Biochemist: The binder covers a stretch of helices and neighbouring loops on an isochorismatase family protein from an Actinomycetes bacterium. It is a minibinder of 69 residues.

Target sequence: MSINKSERTASAILVIDVQVGVVQDAYLRDEKVAHIATALAKARAQSIPVIWVRHSEEELPIGSDSWQIVPELVPHDGEPIVEKLFRSSFVETDLADHLSRLNVGHLYICGAETNNCVRHTSHAALEQGFDITLIADAHTTTGFEWNGFEVDAARTIDEQNINFMSYSLPHSTAKAVKVSELFN

Starting binder: MRSLRYRLSDPGLSREERRELEKEYYREVIAGYERNIEALKDEDFKDPEDEEEVRQAFKSDIEEYEKKL

Predicted starting complex, target first:
Amino acid sequence: MSINKSERTASAILVIDVQVGVVQDAYLRDEKVAHIATALAKARAQSIPVIWVRHSEEELPIGSDSWQIVPELVPHDGEPIVEKLFRSSFVETDLADHLSRLNVGHLYICGAETNNCVRHTSHAALEQGFDITLIADAHTTTGFEWNGFEVDAARTIDEQNINFMSYSLPHSTAKAVKVSELFN
Amino acid sequence: MRSLRYRLSDPGLSREERRELEKEYYREVIAGYERNIEALKDEDFKDPEDEEEVRQAFKSDIEEYEKKL
């Protein structure tokens, strides 16, 4: 279950579900997508592998316009696209195999939605022993109402960033770093 | 409401239809990179050389797609 980090010295950037239909109504959609594009440019310049995750479900069917990765983000040749059906990018996918092949022990995380696929993937990675850097201004979500309470997207984003500042496991670390501060 | 990228997978397209659809897709990609460049003005880079490196990366991608037109 847990990885051996003494043999996992590489990093990768994981771009989670930045798809037309997933982000169309997300908080500050254009700005967050632009920050993701910047993170990708910086990662590629450092030869850090890029791994894409793409979600599908009944309401987000394969082949629909909504399912496509946003036009601002273009996968390059050799960058895997991991297809998933569940919130965590590890569940019933080949993500772990890609990370093992690439000798990855540290993941940079960006994408959508902050409180769903981003959150579930990040915590699953941490519990498996990966170190995580959440790109603090490169993830987003939508607001919603539950039982008369409004859940604000901006607050949800901030809480996830703060949550990783205090999150600790015996063999994993989390932090949150703005895109402008990536890779120094 | 099928994306241009998905429509390009249609095996029934003629050579000319495929070529025109490819150009339309390349123009969308170029426009996306231009938006990414414009957005750099609002990002809080501490080191101007970092911003310039990212800008040049986007411009290089635009040039590659312009060659395809």
């Amino acid at each position: 279950m847990s990885i051996n980090k003494s043999e996992r010295t590489a990093s990768a950037i994981l771009v989670i579900d930045v798809q037309v239909g997933v982000v169309q109504d997300a908080y500050l959609r254009d700005e967050k997508v632009a920050h993701i594009a910047t993170a990708l440019a910086k990662a590629r310049a450092q030869s850090i592998p890029v791994i894409w995750v793409r979600h599908s479900e009944e309401e987000l069917p394969i082949g629909s316009d909504s399912w496509q990765i946003v036009p601002e983000l273009v996968p390059h040749d050799g960058e895997p696209i991991v297809e998933k059906l569940f919130r965590s990018s590890f569940v019933e996918t080949d993500l772990a195999d890609h990370l093992s092949r690439l000798n990855v022990g540290h993941l940079y995380i960006c994408g959508a939605e902050t409180n769903n696929c981003v959150r579930h993937t990040s915590h699953a990675a941490l519990e498996q022993g990966f170190d995580i850097t959440l790109i603090a201004d490169a993830h987003t979500t939508t607001g919603f109402e539950w039982n008369g309470f409004e859940v604000d997207a901006a607050r949800t984003i901030d809480e996830q960033n703060i949550n990783f500042m205090s999150y600790s496991l015996p063999h994993s670390t989390a932090k949150a770093v703005k895109v402008s501060e990536l890779f120094n | 409401m099928r994306s241009l990228r998905y429509r390009l997978s249609d095996p029934g397209l003629s050579r000319e239809e495929r070529r025109e659809l490819e150009k339309e897709y390349y123009r969308e990609v170029i426009a996306g990179y231009e938006r990414n460049i414009e957005a750099l003005k609002d990002e809080d880079f501490k080191d101007p050389e970092d911003e310039e490196e990212v800008r040049q990366a986007f411009k290089s991608d635009i040039e590659e797609y312009e060659k395809k037109l």

How do they meet?

Structural biologist: The binder's N-terminal end lies by target Gly63 to Gln68, and its second helix crosses target Glu72 and Val74. The following loop and third helix cover the target helix around Ala37 and reach Ser180. All structures and outcomes here are model predictions, so experiments might find different effects on binding. Each step alters the best binder so far, the incumbent, and is compared with it.

Biochemist: What happens with serine in place of Asp61?

Structural biologist: Asp61, in the binder's third helix, only grazes target His76. The substitution is predicted to destabilize the complex. No reliable pose emerges, and so faint a contact hardly explains the loss.

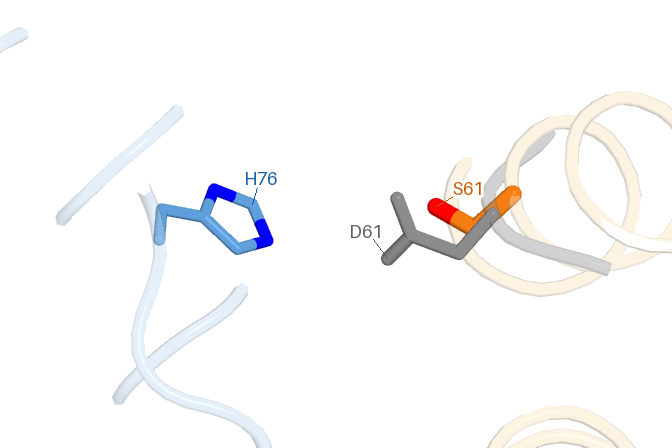
Serine in place of Asp61 near target His76, overlaid on the earlier pose, with the old side chain gray, the new one orange and target residues blue. In every panel, a dashed line is a polar contact in that particular model; the text follows the consensus of the predictions, so the two can differ.

Biochemist: And glutamine in place of Phe45?

Structural biologist: This loop phenylalanine rests against target Ser180. Predicted affinity decreases. Glutamine keeps that contact and hydrogen bonds to target Lys42, while binder Val54 gains contact with target Ala41. The polar bond apparently does not repay the loss of a broad aromatic surface.

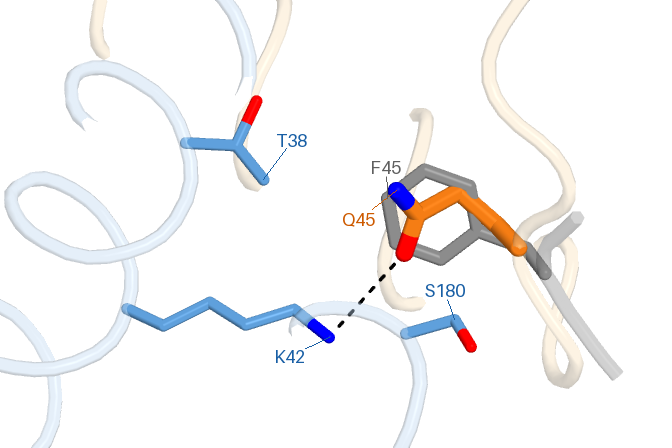
Glutamine in place of Phe45, with target Thr38, Lys42 and Ser180.

Biochemist: What about phenylalanine in place of Arg2?

Structural biologist: Arg2, on the N-terminal loop, brushes target Gly63 and Asp65. Predicted affinity is essentially unchanged, so the incumbent stays. The new residue hydrogen bonds to target Asp65 and Gln68 through its backbone, which suggests the side chain contributes little.

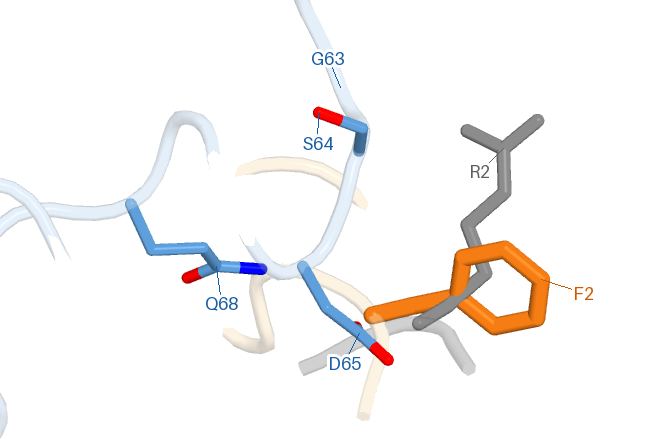
Phenylalanine in place of Arg2, with target Gly63, Ser64, Asp65 and Gln68.

Biochemist: How does methionine in place of Phe58 fare?

Structural biologist: From the third helix, Phe58 lies across target Ala37 and Ala41. The variant is a much poorer predicted binder and cannot be placed with confidence. Small alanines leave room for a flat ring against their helix, and flexible methionine probably fills that space less well.

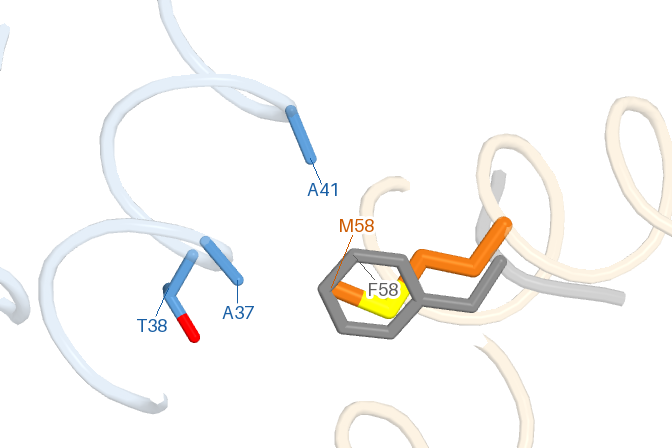
Methionine in place of Phe58, with target Ala37, Thr38 and Ala41.

Biochemist: Now take glutamate in place of Asp44, together with leucine in place of Phe58.

Structural biologist: The loop residue Asp44 uses its backbone to hydrogen bond to target Ser180, and Phe58 covers the two alanines. Predicted affinity decreases sharply, leaving the binding geometry uncertain. Losing the ring is a plausible cause, given the methionine result, but the two effects cannot be separated.

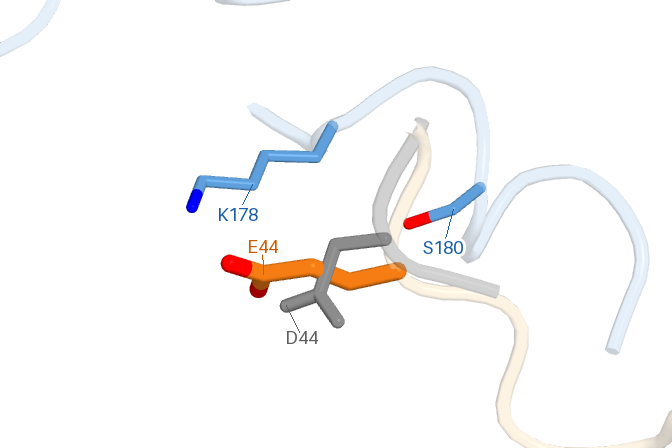
Glutamate in place of Asp44, with target Lys178 and Ser180.

Biochemist: What does asparagine in place of Asp61 do?

Structural biologist: The aspartate has only its glancing contact with target His76. This is predicted to destabilize the complex severely, with no dependable pose. Asparagine has nearly the same shape but, like serine, lacks the negative charge. That charge may matter, though the contacts do not establish why.

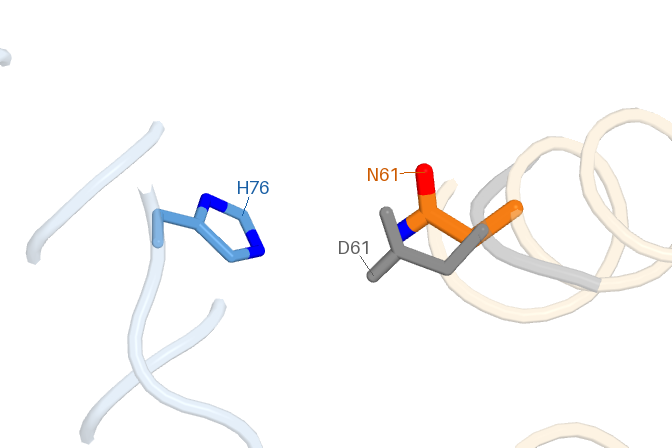
Asparagine in place of Asp61 near target His76, overlaid on the earlier pose.

Biochemist: Consider tyrosine in place of Arg2, with aspartate in place of Glu43.

Structural biologist: Arg2 skims target Gly63 and Asp65. Glu43, in the loop after the second helix, leans on target His35 and Thr38 and hydrogen bonds to the threonine. Predicted affinity holds about level, and neither substitution is kept. Tyr2 settles against target Gly63, and Asp43 hydrogen bonds to target His35. One acid may serve about as well as the other, unless the two substitutions offset each other.

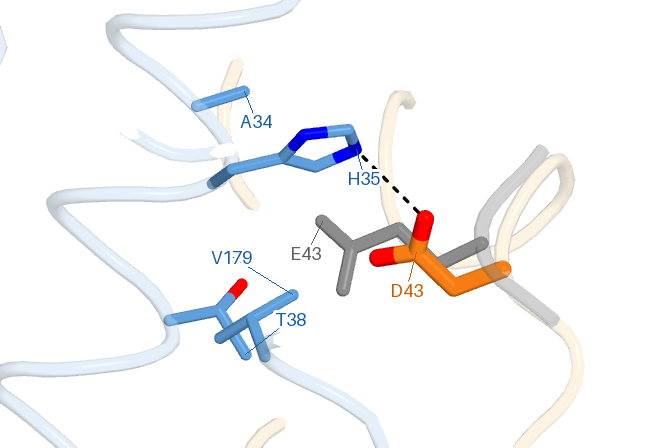
Aspartate in place of Glu43, with target Ala34, His35, Thr38 and Val179.

Biochemist: And glycine in place of Ser3?

Structural biologist: Ser3, in the N-terminal loop, contacts target Asp65 and Gln68 and hydrogen bonds to the latter. Predicted affinity increases greatly, and this becomes the incumbent. Gly3 forms a backbone-to-backbone hydrogen bond with target Gly63. Having no side chain, it probably lets the two chains approach more closely.

Farther away, binder Tyr33 gains contact with target Glu72 and a hydrogen bond to the backbone of target Val74. Binder Glu43 leaves target Thr38 to bond with His35, and binder Asp44 loses its bond to target Ser180. The benefit may therefore involve a wider resettling.

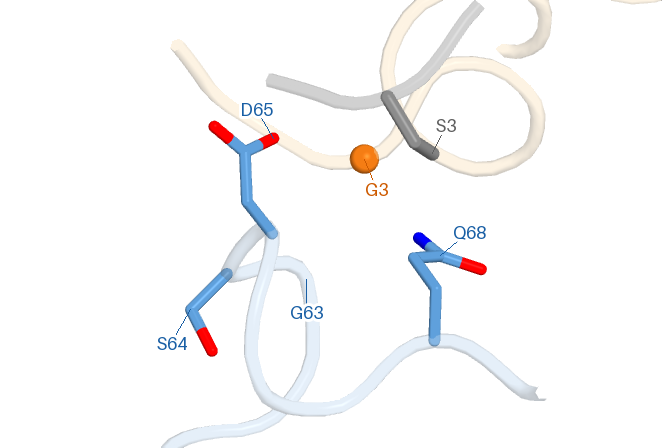
Glycine in place of Ser3, with target Gly63, Ser64, Asp65 and Gln68.

Biochemist: What of tyrosine in place of Arg5, plus glycine in place of Asn36?

Structural biologist: Arg5, in the first helix, lightly touches target Gln68 and Pro75. Asn36, in the second, sits against target Ala37 and hydrogen bonds to the backbone of target Glu72. The pair gives a far poorer predicted binder, with no convincing placement. Glycine cannot make that side-chain bond and tends to loosen helices, but the tyrosine could also be responsible.

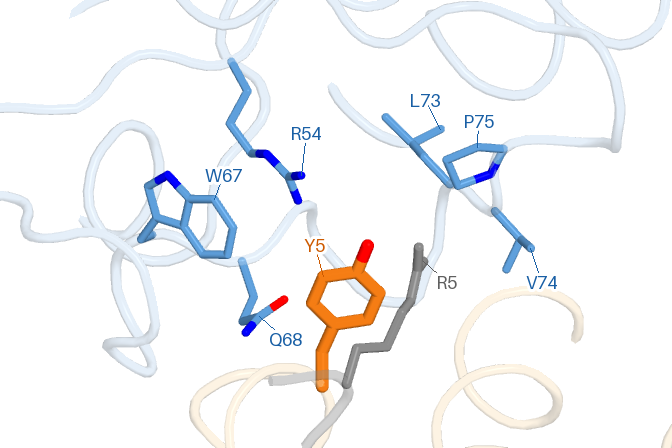
Tyrosine in place of Arg5, overlaid on the earlier pose, with target Arg54, Trp67, Gln68, Leu73, Val74 and Pro75.

Biochemist: How about tyrosine in place of Phe58?

Structural biologist: The existing ring covers target Ala37 and Ala41. Adding a hydroxyl is predicted to destabilize the complex strongly. Tyrosine retains both contacts and hydrogen bonds to the backbone of target Ala37 and Thr38. Some contacts appear around the binder's middle loop, but its Tyr33 loses the recent gains, and its Asn36 comes off target Ala37. Accommodating the hydroxyl seems to displace the second helix, so new hydrogen bonds need not mean a better fit.

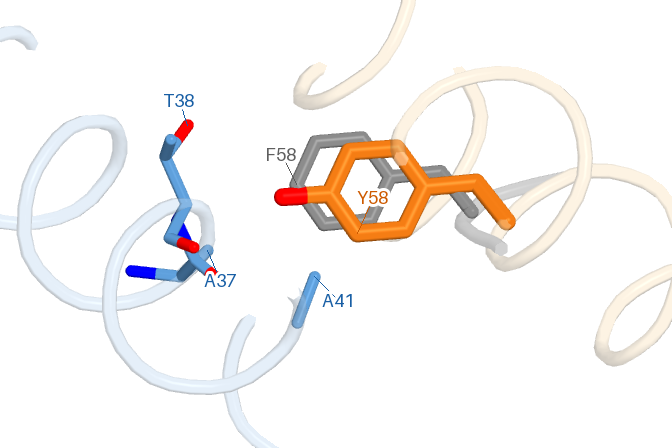
Tyrosine in place of Phe58, with target Ala37, Thr38 and Ala41.

Biochemist: What happens with leucine in place of Glu43?

Structural biologist: In the incumbent, Glu43 hydrogen bonds to target His35 but lies near target Asp137, another negative charge. The variant is a better predicted binder and takes over as incumbent. Leucine nestles against target His35 and Val179, probably relieving repulsion while adding hydrophobic contact. The earlier aspartate would have kept the charge.

Binder Leu40 also reaches target Thr38, and the bond from binder Asp44 to target Ser180 returns. On the other hand, binder Asp61 loses a hydrogen bond it had to target His76 in the previous incumbent, and binder Arg35 nears the similarly charged target Arg29.

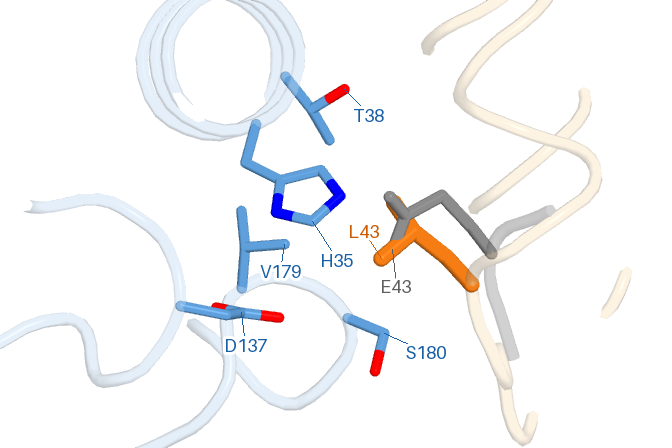
Leucine in place of Glu43, with target His35, Thr38, Asp137, Val179 and Ser180.

Biochemist: And phenylalanine in place of Asp50?

Structural biologist: Asp50, in the third helix, makes only marginal contact with target Asn184. Predicted affinity decreases steeply, and the pose is unresolved. The bulky ring may crowd this edge, or the acid may help stabilize its own helix; the contacts do not decide it.

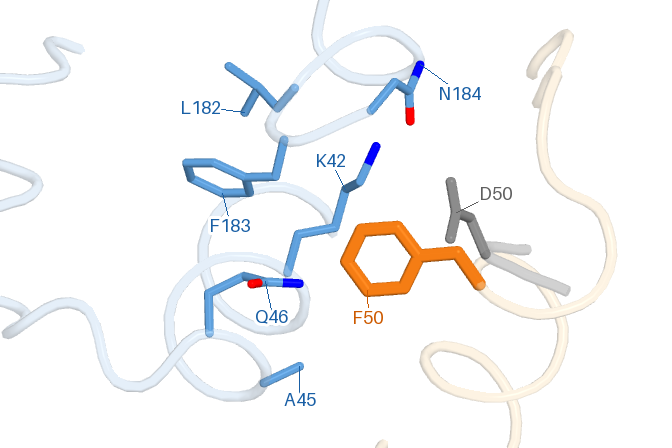
Phenylalanine in place of Asp50, with target Lys42, Ala45, Gln46, Leu182, Phe183 and Asn184.

Biochemist: Take serine in place of Tyr6, along with leucine in place of Asp61.

Structural biologist: Tyr6, in the first helix, lies against target Gly63, while Asp61 just reaches target His76. Together they are predicted to destabilize the complex greatly, and no trustworthy arrangement results. Serine removes a ring that covers the target's glycine, and leucine again removes the charge at position 61. Either could account for it.

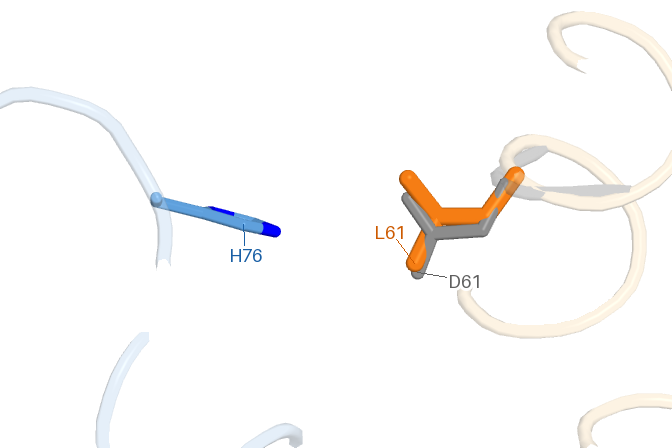
Leucine in place of Asp61 near target His76, overlaid on the earlier pose.

Biochemist: What about lysine in place of Phe58?

Structural biologist: The ring now contacts target Thr38 as well as Ala37 and Ala41. Lysine makes a much poorer predicted binder, whose position is uncertain. A flexible, charged chain presumably suits this largely nonpolar patch badly.

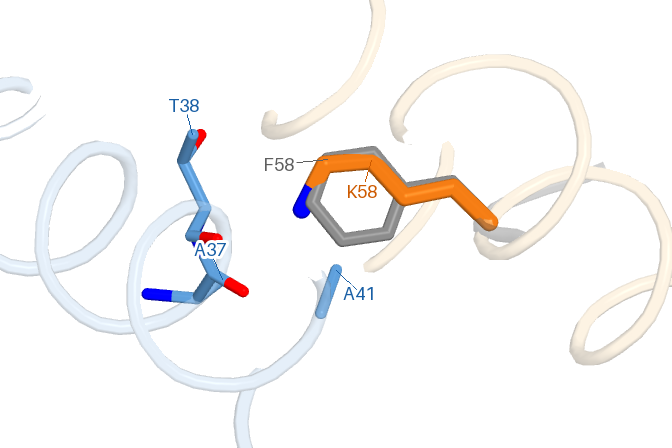
Lysine in place of Phe58, with target Ala37, Thr38 and Ala41.

Biochemist: How does arginine in place of Asn36 fare?

Structural biologist: Asn36 still touches target Ala37 and bonds to the backbone of target Glu72. Predicted affinity decreases drastically, without a credible pose. Arginine can donate hydrogen bonds too, but it is probably too long for a space that a short amide fits.

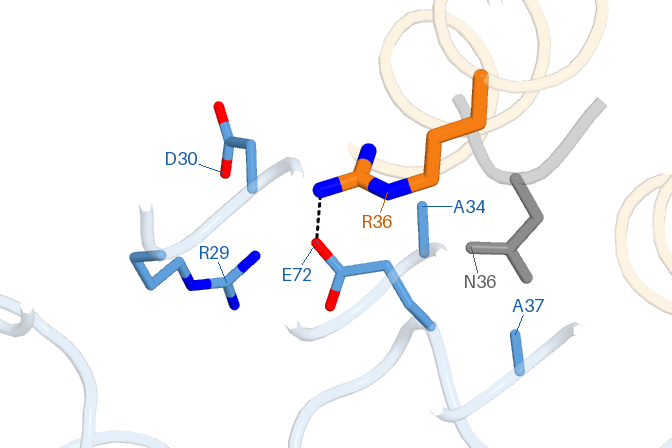
Arginine in place of Asn36, with target Arg29, Asp30, Ala34, Ala37 and Glu72.

Biochemist: Now glutamine in place of Glu28, with methionine in place of Tyr33?

Structural biologist: Both sit in the second helix. Glu28 grazes target Pro71, while Tyr33 contacts target Glu72 and Val74 and hydrogen bonds to the valine's backbone. The pair is predicted to stabilize the complex, and both enter the incumbent. Gln28 rests on Pro71, Met33 keeps only the contact with Val74, and binder Leu40 leaves target Thr38. A neutral amide may sit more easily by the proline, and methionine may mould well to the valine, but neither can be credited alone.

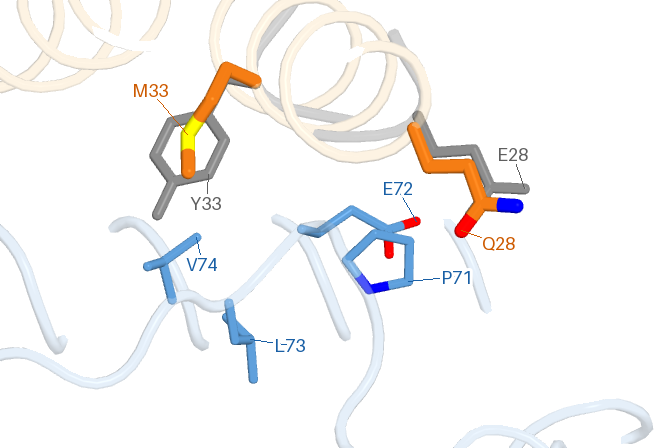
Methionine in place of Tyr33 and glutamine in place of Glu28, with target Pro71, Glu72, Leu73 and Val74.

Biochemist: And leucine in place of Asn36?

Structural biologist: The asparagine links target Ala37 with the backbone of target Glu72. The result is a far poorer predicted binder. Leucine touches target Ala34, Ala37 and Glu72 but cannot make the hydrogen bond. Although binder Phe45 gains target Thr38, binder Arg5 loses its hold on target Gln68 and Ile69, and binder Gln28 leaves target Pro71. Taken with the arginine result, this suggests the site needs both compact size and polarity.

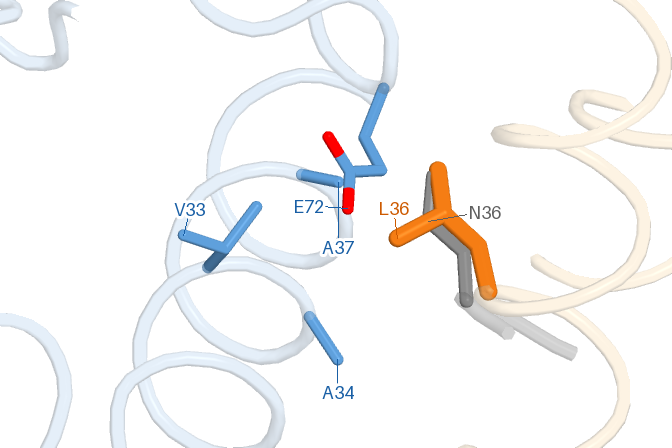
Leucine in place of Asn36, with target Val33, Ala34, Ala37 and Glu72.

Biochemist: What does leucine in place of Arg2 do?

Structural biologist: Arg2 lies loosely beside target Gly63, Ser64 and Asp65. Predicted affinity hardly moves, and the incumbent stands. Leucine only brushes Asp65, and binder Arg5 loses some contact with target Gln68. As with the aromatic replacements, this side chain seems too peripheral to matter much.

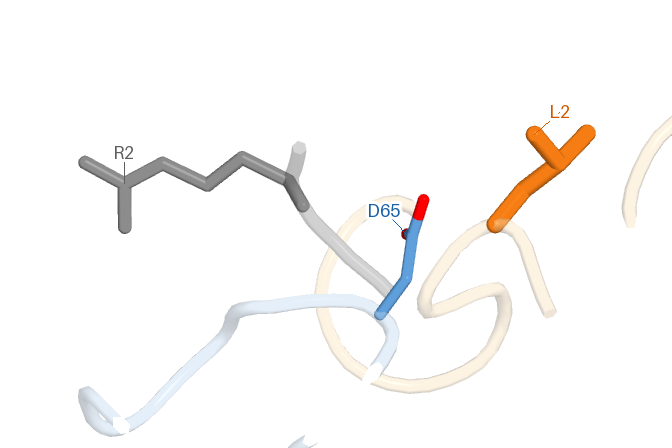
Leucine in place of Arg2 near target Asp65, with the old binder overlaid on the new pose.

Biochemist: Which design comes out best overall?

Structural biologist: The one carrying Gly3, Gln28, Met33 and Leu43. It is a far better predicted binder than the start, and its interface is modelled with confidence.

Final binder: MRGLRYRLSDPGLSREERRELEKEYYRQVIAGMERNIEALKDLDFKDPEDEEEVRQAFKSDIEEYEKKL

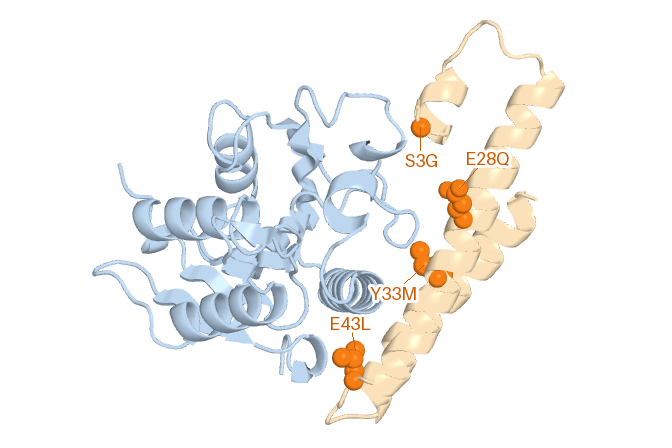
The whole final complex, with the target pale blue, the binder pale orange and side chains that differ from the start as orange spheres.

Biochemist: So what does this target want from a binder?

Structural biologist: The predictions favor phenylalanine at binder position 58, over target Ala37 and Ala41, and asparagine at 36, bonding to the backbone of target Glu72. They favor glycine at 3, beside target Gly63, and leucine at 43, against target His35 and Val179. Gln28 and Met33 are supported as a pair on target Pro71 and Val74, and Phe45 is preferred to glutamine by target Ser180.

The final model also has binder Arg5 on target Gln68, Tyr6 on Gly63, Val29 on Val74, Arg35 in a salt bridge with Glu72, and Val54 on Thr38, Ala41 and Lys42, though none is varied alone. Binder position 2 appears tolerant.

The predictions argue against flexible or polar replacements at 58, long or nonpolar ones at 36, and an acid facing target Asp137. They also favor keeping the binder's Asp50 and Asp61, since even residues that scarcely reach the target can be costly to replace.